Biochemist: The target is a MaoC family dehydratase N-terminal domain-containing protein from Bacillaceae.

Target sequence: MGKLKVGQKTDLFKMKVTDSEAMKFAEVIQDMPLAKKGGQSVVPATYPIVYWQKVELPWLKDIGPLVHGEQSFCYKEPVLTDHTYYAEIRLVDIREKTGKSGKIVWLIHEMYGYQDALKKRLVFTGITTVMFRPELEGES

Starting minibinder: MIEKEVVRFPEGEDEYRAVFKRDPDSPDPNIIKVILVRERGNRASLRPFDIEADSFDEAEAIVKKEVQ

Folding the sequences together gives this model.
């Protein structure tokens, strides 16, 4: 159940951020007004992290507590409020290391944000590292 | 009541931003939750972590030293 496999991905999901949602996020993270481009509000650059709570990732459902590490984003274009974008999240790498405190598993995910549902125009990419400690299976 | 402080650095710039939060009513009020944001050009990153510190001033000094 919940087997981890590189290449697992979500369905494409809609991303539309209202001006109010962006301002509330900015109040917490930026404590400053939203940026503007051509008179339109720009969604904060780290906003896509909220989709980790909004989108189901079935391969993570039965895993114990997850610790989120760094999340990074690279934009080809700004994301504007009240515009509809489309995104997906993929598991792209699984790393395991054994230390003195046991095993740590690192799950590297990439998020791709598109202007359209046909994925013809990439707007941003994101990289999220999450990790967990698997249950001990017995001594080797 | 959640206490919050936002510090931007270097002074007069928006490259780094640290958001500090503390719940003084929690069982462990000296654990300060930090969100460190970096924005430069078309790239951004966010790193959450905890710091044990007696004040936001102490936590700020730790964060600033770490990013050097």
């Amino acid at each position: 159940m919940g087997k981890l496999k590189v290449g697992q991905k979500t369905d494409l999901f809609k991303m539309k951020v209202t001006d109010s949602e962006a301002m509330k996020f900015a109040e917490v993270i930026q404590d400053m007004p939203l940026a503007k481009k051509g008179g339109q509000s720009v969604v904060p650059a780290t906003y896509p992290i909220v989709y980790w709570q909004k989108v189901e990732l079935p391969w993570l459902k039965d895993i114990g507590p997850l610790v989120h590490g760094e999340q990074s984003f690279c934009y080809k274009e700004p994301v504007l409020t009240d515009h509809t974008y489309y995104a997906e999240i993929r598991l792209v790498d699984i790393r395991e290391k054994t230390g003195k405190s046991g095993k740590i598993v690192w799950l590297i995910h990439e998020m791709y944000g598109y202007q359209d549902a046909l994925k013809k125009r990439l707007v941003f990419t994101g990289i999220t590292t999450v990790m967990f400690r698997p249950e001990l299976e017995g001594e080797s | 009541m959640i206490e919050k402080e936002v510090v931007r650095f270097p002074e007069g710039e928006d490259e780094y931003r640290a958001v500090f939060k503390r719940d003084p009513d929690s069982p462990d009020p000296n654990i300060i939750k930090v969100i460190l944001v970096r924005e430069r050009g078309n790239r951004a990153s966010l790193r959450p972590f905890d710091i044990e510190a007696d004040s936001f001033d102490e936590a700020e000094a730790i964060v600033k030293k770490e990013v050097q």

Structural biologist: Every structure and effect on binding here is a computed estimate, plausible but unmeasured.

Biochemist: Would phenylalanine in place of the binder's Ala44, with glycine in place of Leu46, be a step backward?

Structural biologist: Yes, predicted binding worsens greatly. The original residues, on the binder's fourth strand, pair backbones with target Phe73 and Gln71 and rest against target Ala45 and Thr46. The mutant cannot be placed reliably, and either replacement could be responsible.

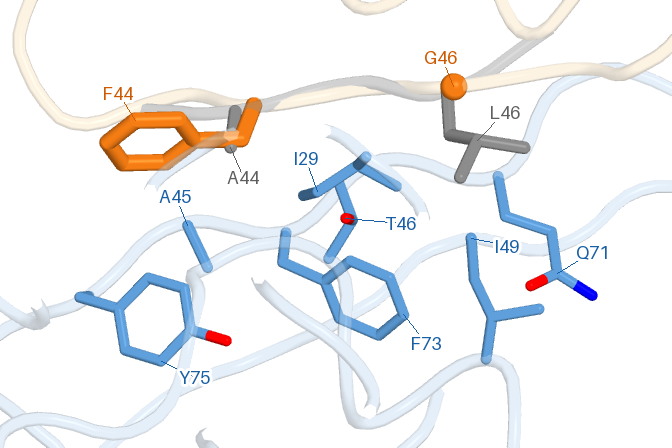
Phenylalanine in place of Ala44 and glycine in place of Leu46, with old side chains gray, new ones orange, and target residues, including Ala45, Thr46, Gln71 and Phe73, blue. The close-ups each come from a single predicted structure, whose polar contacts are dashed; the description keeps to bonds found in a majority of the models.

Biochemist: With phenylalanine in place of Val6, does the binder attach better?

Structural biologist: No, it is predicted to attach about as before. Valine, on the first strand, grazes target Gln30, and the ring makes fuller contact without evident benefit. The starting design remains the incumbent, the best so far.

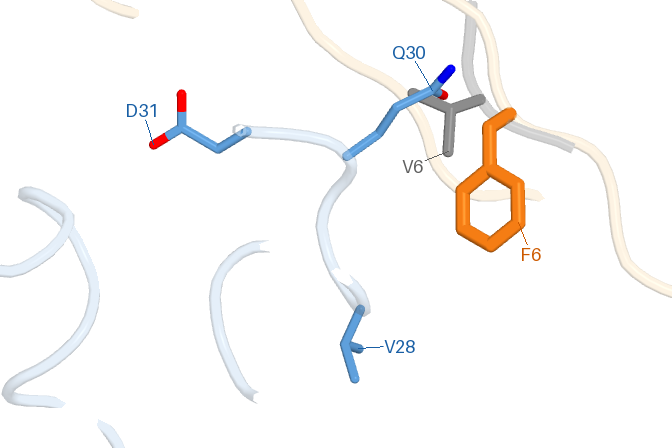
Phenylalanine in place of Val6, with target Val28, Gln30 and Asp31.

Biochemist: Up, down or flat: where does binding go with asparagine in place of Val6 and lysine in place of Val37?

Structural biologist: Far down, in the prediction. Binder Val6 only brushes target Gln30, and Val37 target Ile29 and Thr46, yet the mutant has no dependable bound arrangement. Losing two strand-favoring valines may unsettle the binder's sheet.

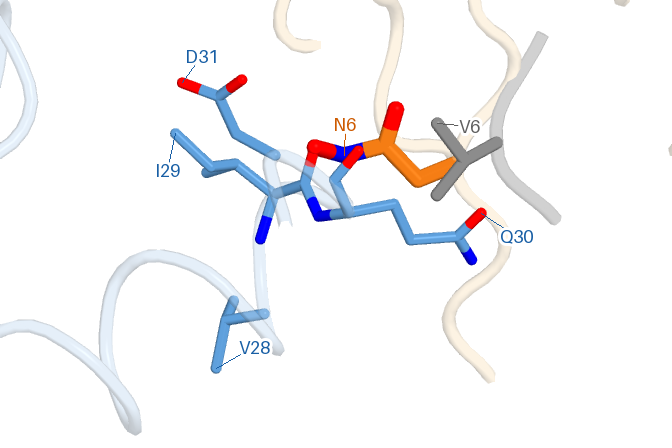
Asparagine in place of Val6, with target Val28 through Asp31.

Biochemist: Leucine in place of Arg17 and glutamine in place of Glu39: good idea or bad?

Structural biologist: Neither, as predicted binding holds steady. On the second strand, leucine settles against target Gln30, where arginine only skims it and Ile29. Binder position 39 hardly reaches target Ala45 either way.

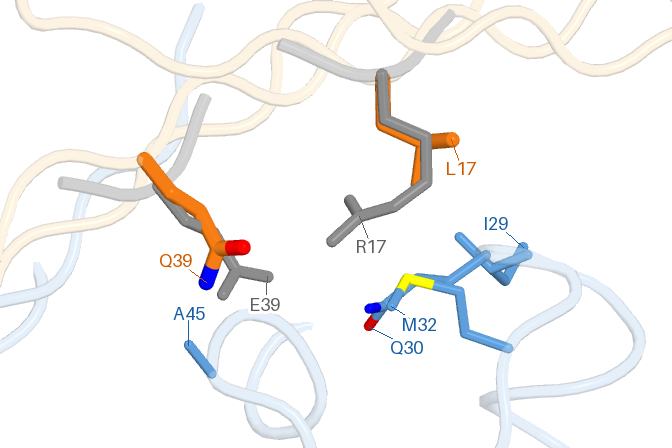
Leucine in place of Arg17 and glutamine in place of Glu39, with target Ile29, Gln30 and Ala45.

Biochemist: How does lysine in place of Arg17, with isoleucine in place of Val19, compare with the incumbent?

Structural biologist: It probably matches it. Lysine adds a hydrogen bond to the target's Ile29 backbone and a salt bridge to its Asp31, while isoleucine keeps valine's contact with Ile29. The extra bonds bring no clear predicted gain, so neither replacement stays.

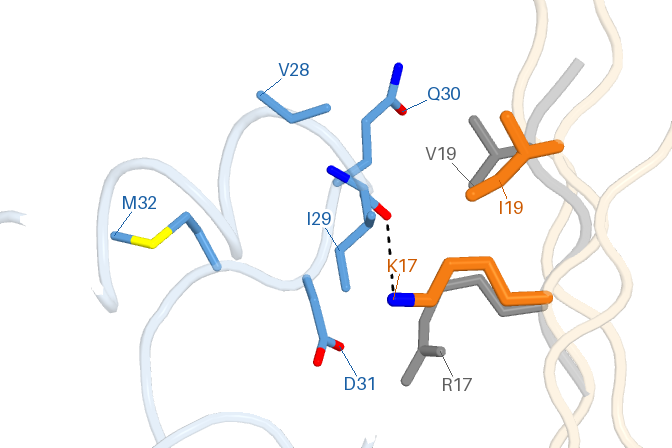
Lysine in place of Arg17 and isoleucine in place of Val19, with target Val28 through Met32.

Biochemist: Is glutamine in place of Glu5, with glutamate in place of Asp54, an upgrade?

Structural biologist: Yes, a predicted upgrade, and both enter the incumbent. Neither position, on the first strand and in a loop respectively, touches the target steadily before or after. Elsewhere, binder Val19 gains contact with target Gln30, binder Arg38 forms a salt bridge with target Glu70, and binder Ala44 leaves target Ala45. The effect seems indirect, and I cannot credit either replacement alone.

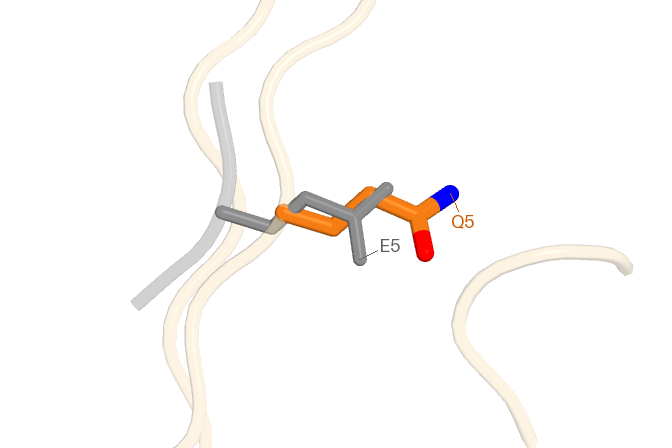
Glutamine in place of Glu5, with no target residue near enough to draw.

Biochemist: Would leucine in place of Pro48 set the binder back?

Structural biologist: No, it is a predicted step forward and joins the incumbent. Proline grazes target Gly69 and leucine has no lasting contact, so contacts don't explain it. Perhaps the fourth strand benefits from the backbone NH that proline lacks.

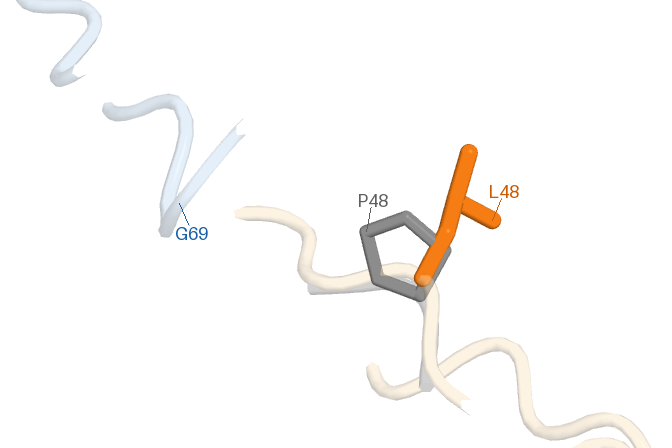
Leucine in place of Pro48, with target Gly69.

Biochemist: Does the binder attach better with proline in place of Ile35?

Structural biologist: No, it is expected to attach far less well. Isoleucine lies against target Val28, whereas proline only skims target Val28 and Ile29. Proline may also distort the binder's third strand.

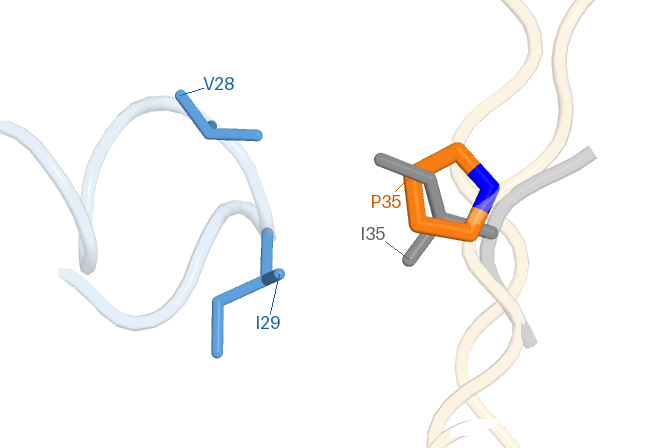
Proline in place of Ile35, with target Val28 and Ile29.

Biochemist: Up, down or flat for valine in place of Arg17 and glutamate in place of Arg43?

Structural biologist: Predicted binding goes sharply down. In the present incumbent, Arg17 hydrogen-bonds to the backbone of target Ile29 and Gln30 and forms a salt bridge with target Asp31. Valine keeps none of this, and binder Val19 loses Gln30. Either residue at binder position 43 touches target Cys74.

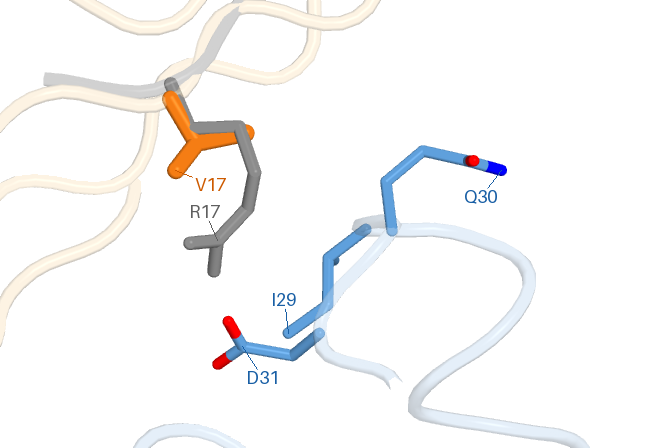
Valine in place of Arg17, with target Ile29, Gln30 and Asp31.

Biochemist: Is tyrosine in place of Val6 a good idea or a bad one?

Structural biologist: A bad one, as computed binding drops. Tyrosine keeps valine's contact with target Gln30 and hydrogen-bonds to its backbone, but binder Arg8 and Arg17 lose their bonds there. It seems to displace useful partners.

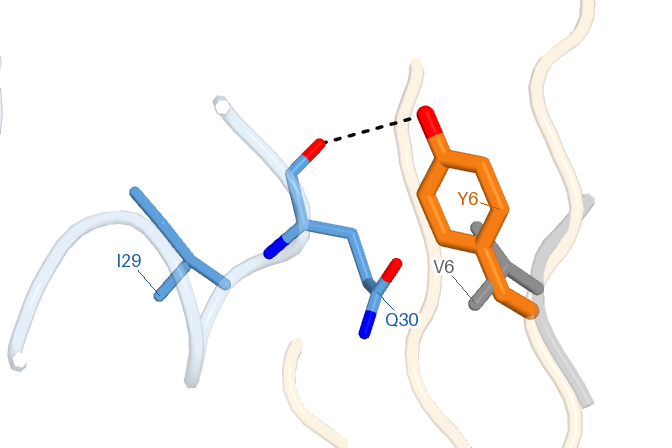
Tyrosine in place of Val6, with target Ile29 and Gln30.

Biochemist: Weigh valine in place of Asn42, plus asparagine in place of Ser45, against the incumbent.

Structural biologist: It probably falls far short. Valine, in a binder loop, keeps the backbone pairing with target Tyr75 but loses the side-chain hydrogen bond. Binder Asn45 adds bonds to target Ser72 and Gln71, while binder Arg38 loses its salt bridge to target Glu70.

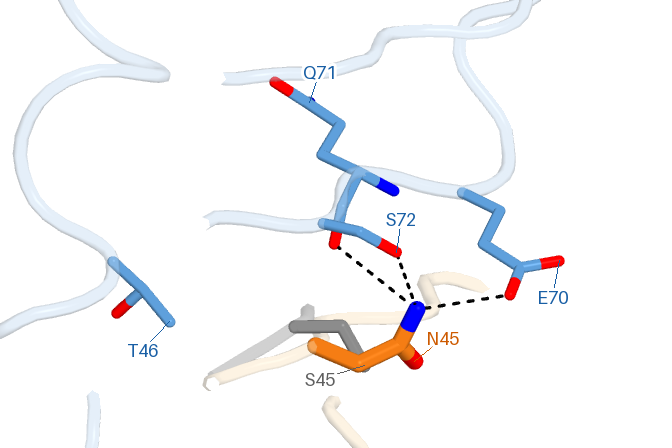
Asparagine in place of Ser45, with target Glu70, Gln71 and Ser72.

Biochemist: Is glutamate in place of Arg17, with glutamine in place of Asn42, an upgrade?

Structural biologist: No, a large predicted downgrade. The original residues hold the target around Asp31 and at Tyr75, and the mutant has no trustworthy placement. Glutamate may repel Asp31, though its effect isn't isolated.

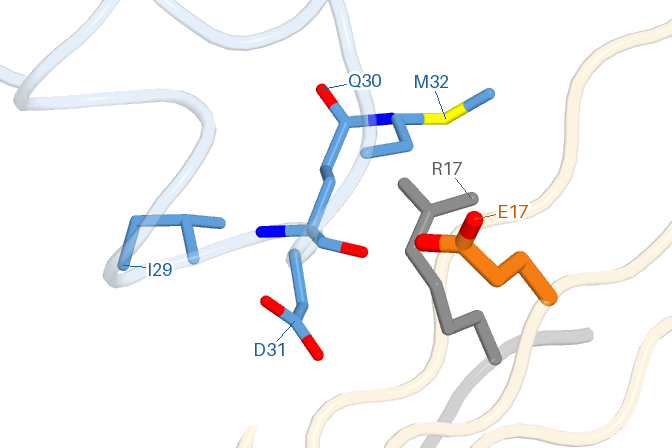
Glutamate in place of Arg17, with target Ile29 through Met32.

Biochemist: Would glutamine in place of both Arg8 and Arg17 be a step backward?

Structural biologist: Yes, modelled binding worsens severely. Binder position 8 trades its bond to the target's Gln30 backbone for a faint touch on target Met32. Binder Gln17 still bonds to Gln30 but loses the Ile29 bond and the Asp31 salt bridge, suggesting that positive charge matters here.

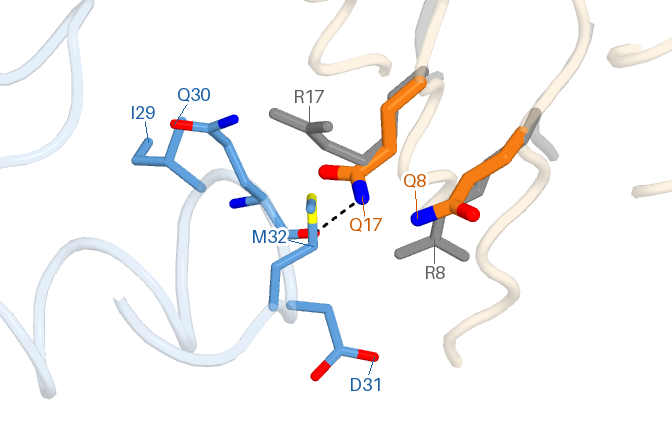
Glutamine in place of Arg8 and Arg17, with target Ile29 through Met32.

Biochemist: With only valine in place of Arg17, does the binder attach better?

Structural biologist: No, less well, by the prediction. Valine touches target Gln30 without arginine's polar bonds, and new bonds from binder Lys4 and Arg8 to target Asp31 apparently don't compensate. The loss is milder than when paired with glutamate at binder position 43, so that replacement probably does its own harm.

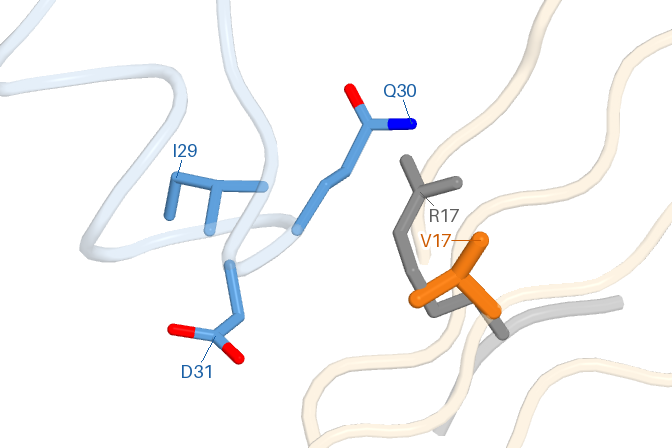
Valine in place of Arg17, with target Ile29, Gln30 and Asp31.

Biochemist: Valine in place of Ile35 and lysine in place of Arg47: up, down or flat?

Structural biologist: Down, as modelled. The shorter valine loses target Val28 and merely brushes Ile29, while lysine gives up arginine's contact with target Glu70. Either loss could matter.

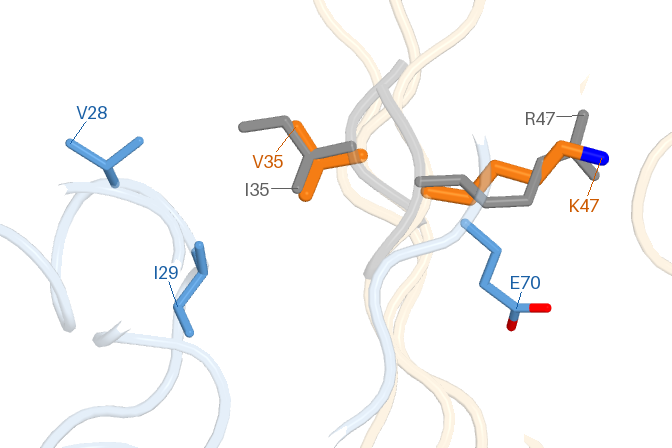
Valine in place of Ile35 and lysine in place of Arg47, with target Val28, Ile29 and Glu70.

Biochemist: Asparagine in place of Ser45 by itself: good idea or bad?

Structural biologist: Bad, with a steep predicted drop. Both residues hydrogen-bond to target Glu70, and asparagine adds bonds to target Ser72 and the Gln71 backbone, so the contacts don't explain it. Asparagine may suit a strand less well. It could account for the earlier loss alongside valine at binder position 42.

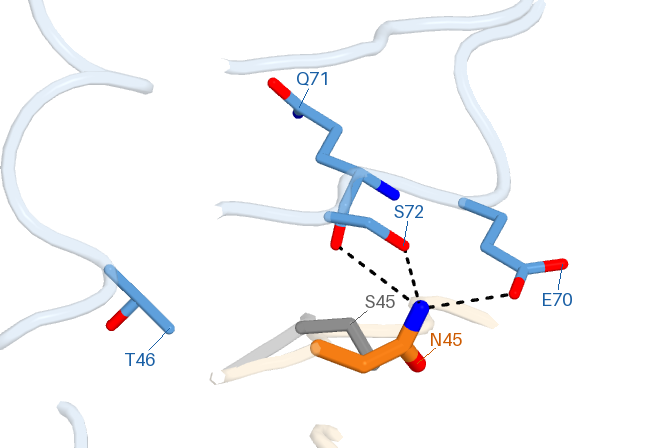
Asparagine in place of Ser45, with target Glu70, Gln71 and Ser72.

Biochemist: How does glutamate in place of Ala44, with lysine in place of Arg47, measure up to the incumbent?

Structural biologist: It probably underperforms by a wide margin. Glutamate keeps the backbone pairing with target Phe73 and reaches target Ala45 and Thr46, but brings negative charge near target Asp31, where repulsion is plausible. Lysine again loses target Glu70.

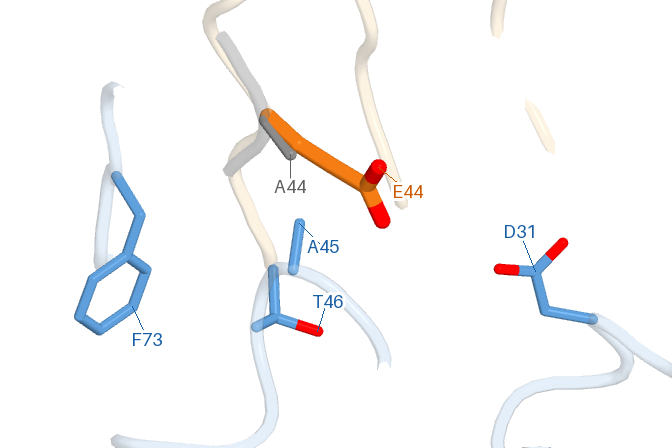
Glutamate in place of Ala44, with target Asp31, Ala45, Thr46 and Phe73.

Biochemist: Is leucine in place of Ala44, with isoleucine in place of Leu46, an upgrade?

Structural biologist: No, a major downgrade is predicted. Both backbone pairings survive, leucine reaches target Ala45, and isoleucine still meets target Thr46 and Ile49. However, binder Arg8, Arg17 and Val19 lose contacts at target Ile29 and Gln30, so the new shapes may shift the binder's seating.

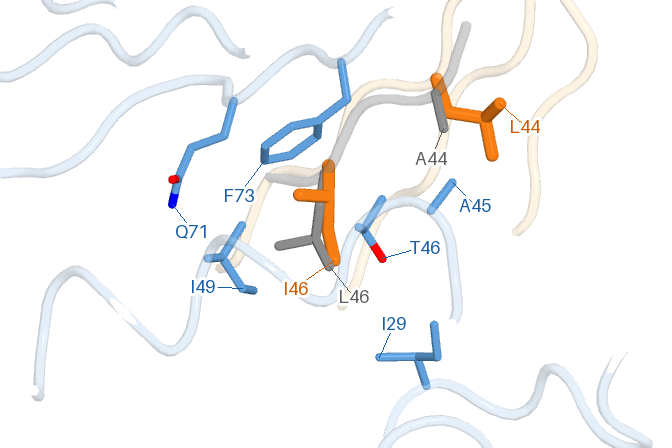
Leucine in place of Ala44 and isoleucine in place of Leu46, with target Ala45, Thr46, Ile49, Gln71 and Phe73.

Biochemist: Would arginine in place of Leu46 be a step backward?

Structural biologist: Yes, predicted binding is much weaker. Arginine retains leucine's contacts with target Thr46 and Ile49 and adds a hydrogen bond to target Gln71, but binder Arg17 and Val19 slip from target Gln30. Placing a charge against nonpolar Ile49 is probably costly.

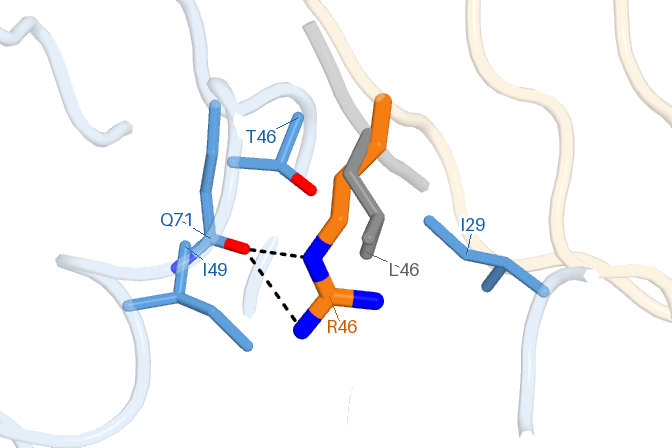
Arginine in place of Leu46, with target Ile29, Thr46, Ile49 and Gln71.

Biochemist: Which design is best overall?

Structural biologist: The one with glutamine in place of Glu5, leucine in place of Pro48 and glutamate in place of Asp54. It is predicted to bind far better than the start, with a confidently modelled interface, although none of these residues steadily touches the target.

Final sequence: MIEKQVVRFPEGEDEYRAVFKRDPDSPDPNIIKVILVRERGNRASLRLFDIEAESFDEAEAIVKKEVQ

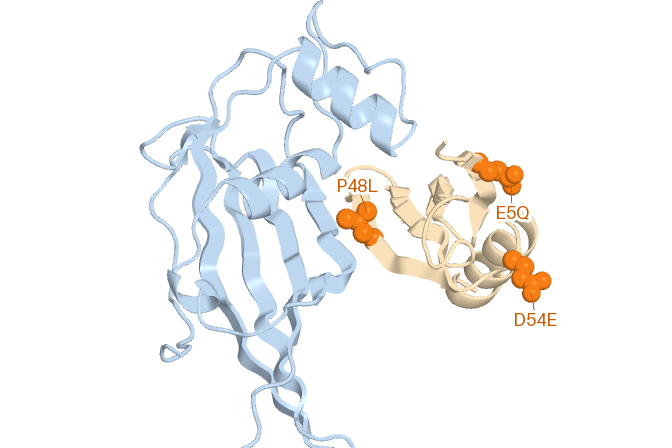
The final complex, with the target pale blue, the binder pale orange and side chains that differ from the start as orange spheres.

Biochemist: What does this target want from a binder?

Structural biologist: The predictions favor backbone pairing from binder Asn42, Ala44 and Leu46 to target Tyr75, Phe73 and Gln71. Along that binder stretch they prefer small, polar serine at 45, nonpolar leucine at 46 and probably small alanine at 44, though that position never changes alone. Binder Arg38 and Arg47 flank target Glu70, and Arg43 meets target Cys74.

Around target Val28 through Asp31, they favor arginines at binder positions 8 and 17 for hydrogen bonds and charge, with nonpolar Val6, Val19 and Ile35 for packing. They argue against proline at strand positions 35 and 48, tyrosine at 6, asparagine at 45, arginine at 46 and, less certainly, acidic residues at 17, 43 and 44. An added hydrogen bond is no assurance of better predicted binding, especially when it disturbs existing contacts.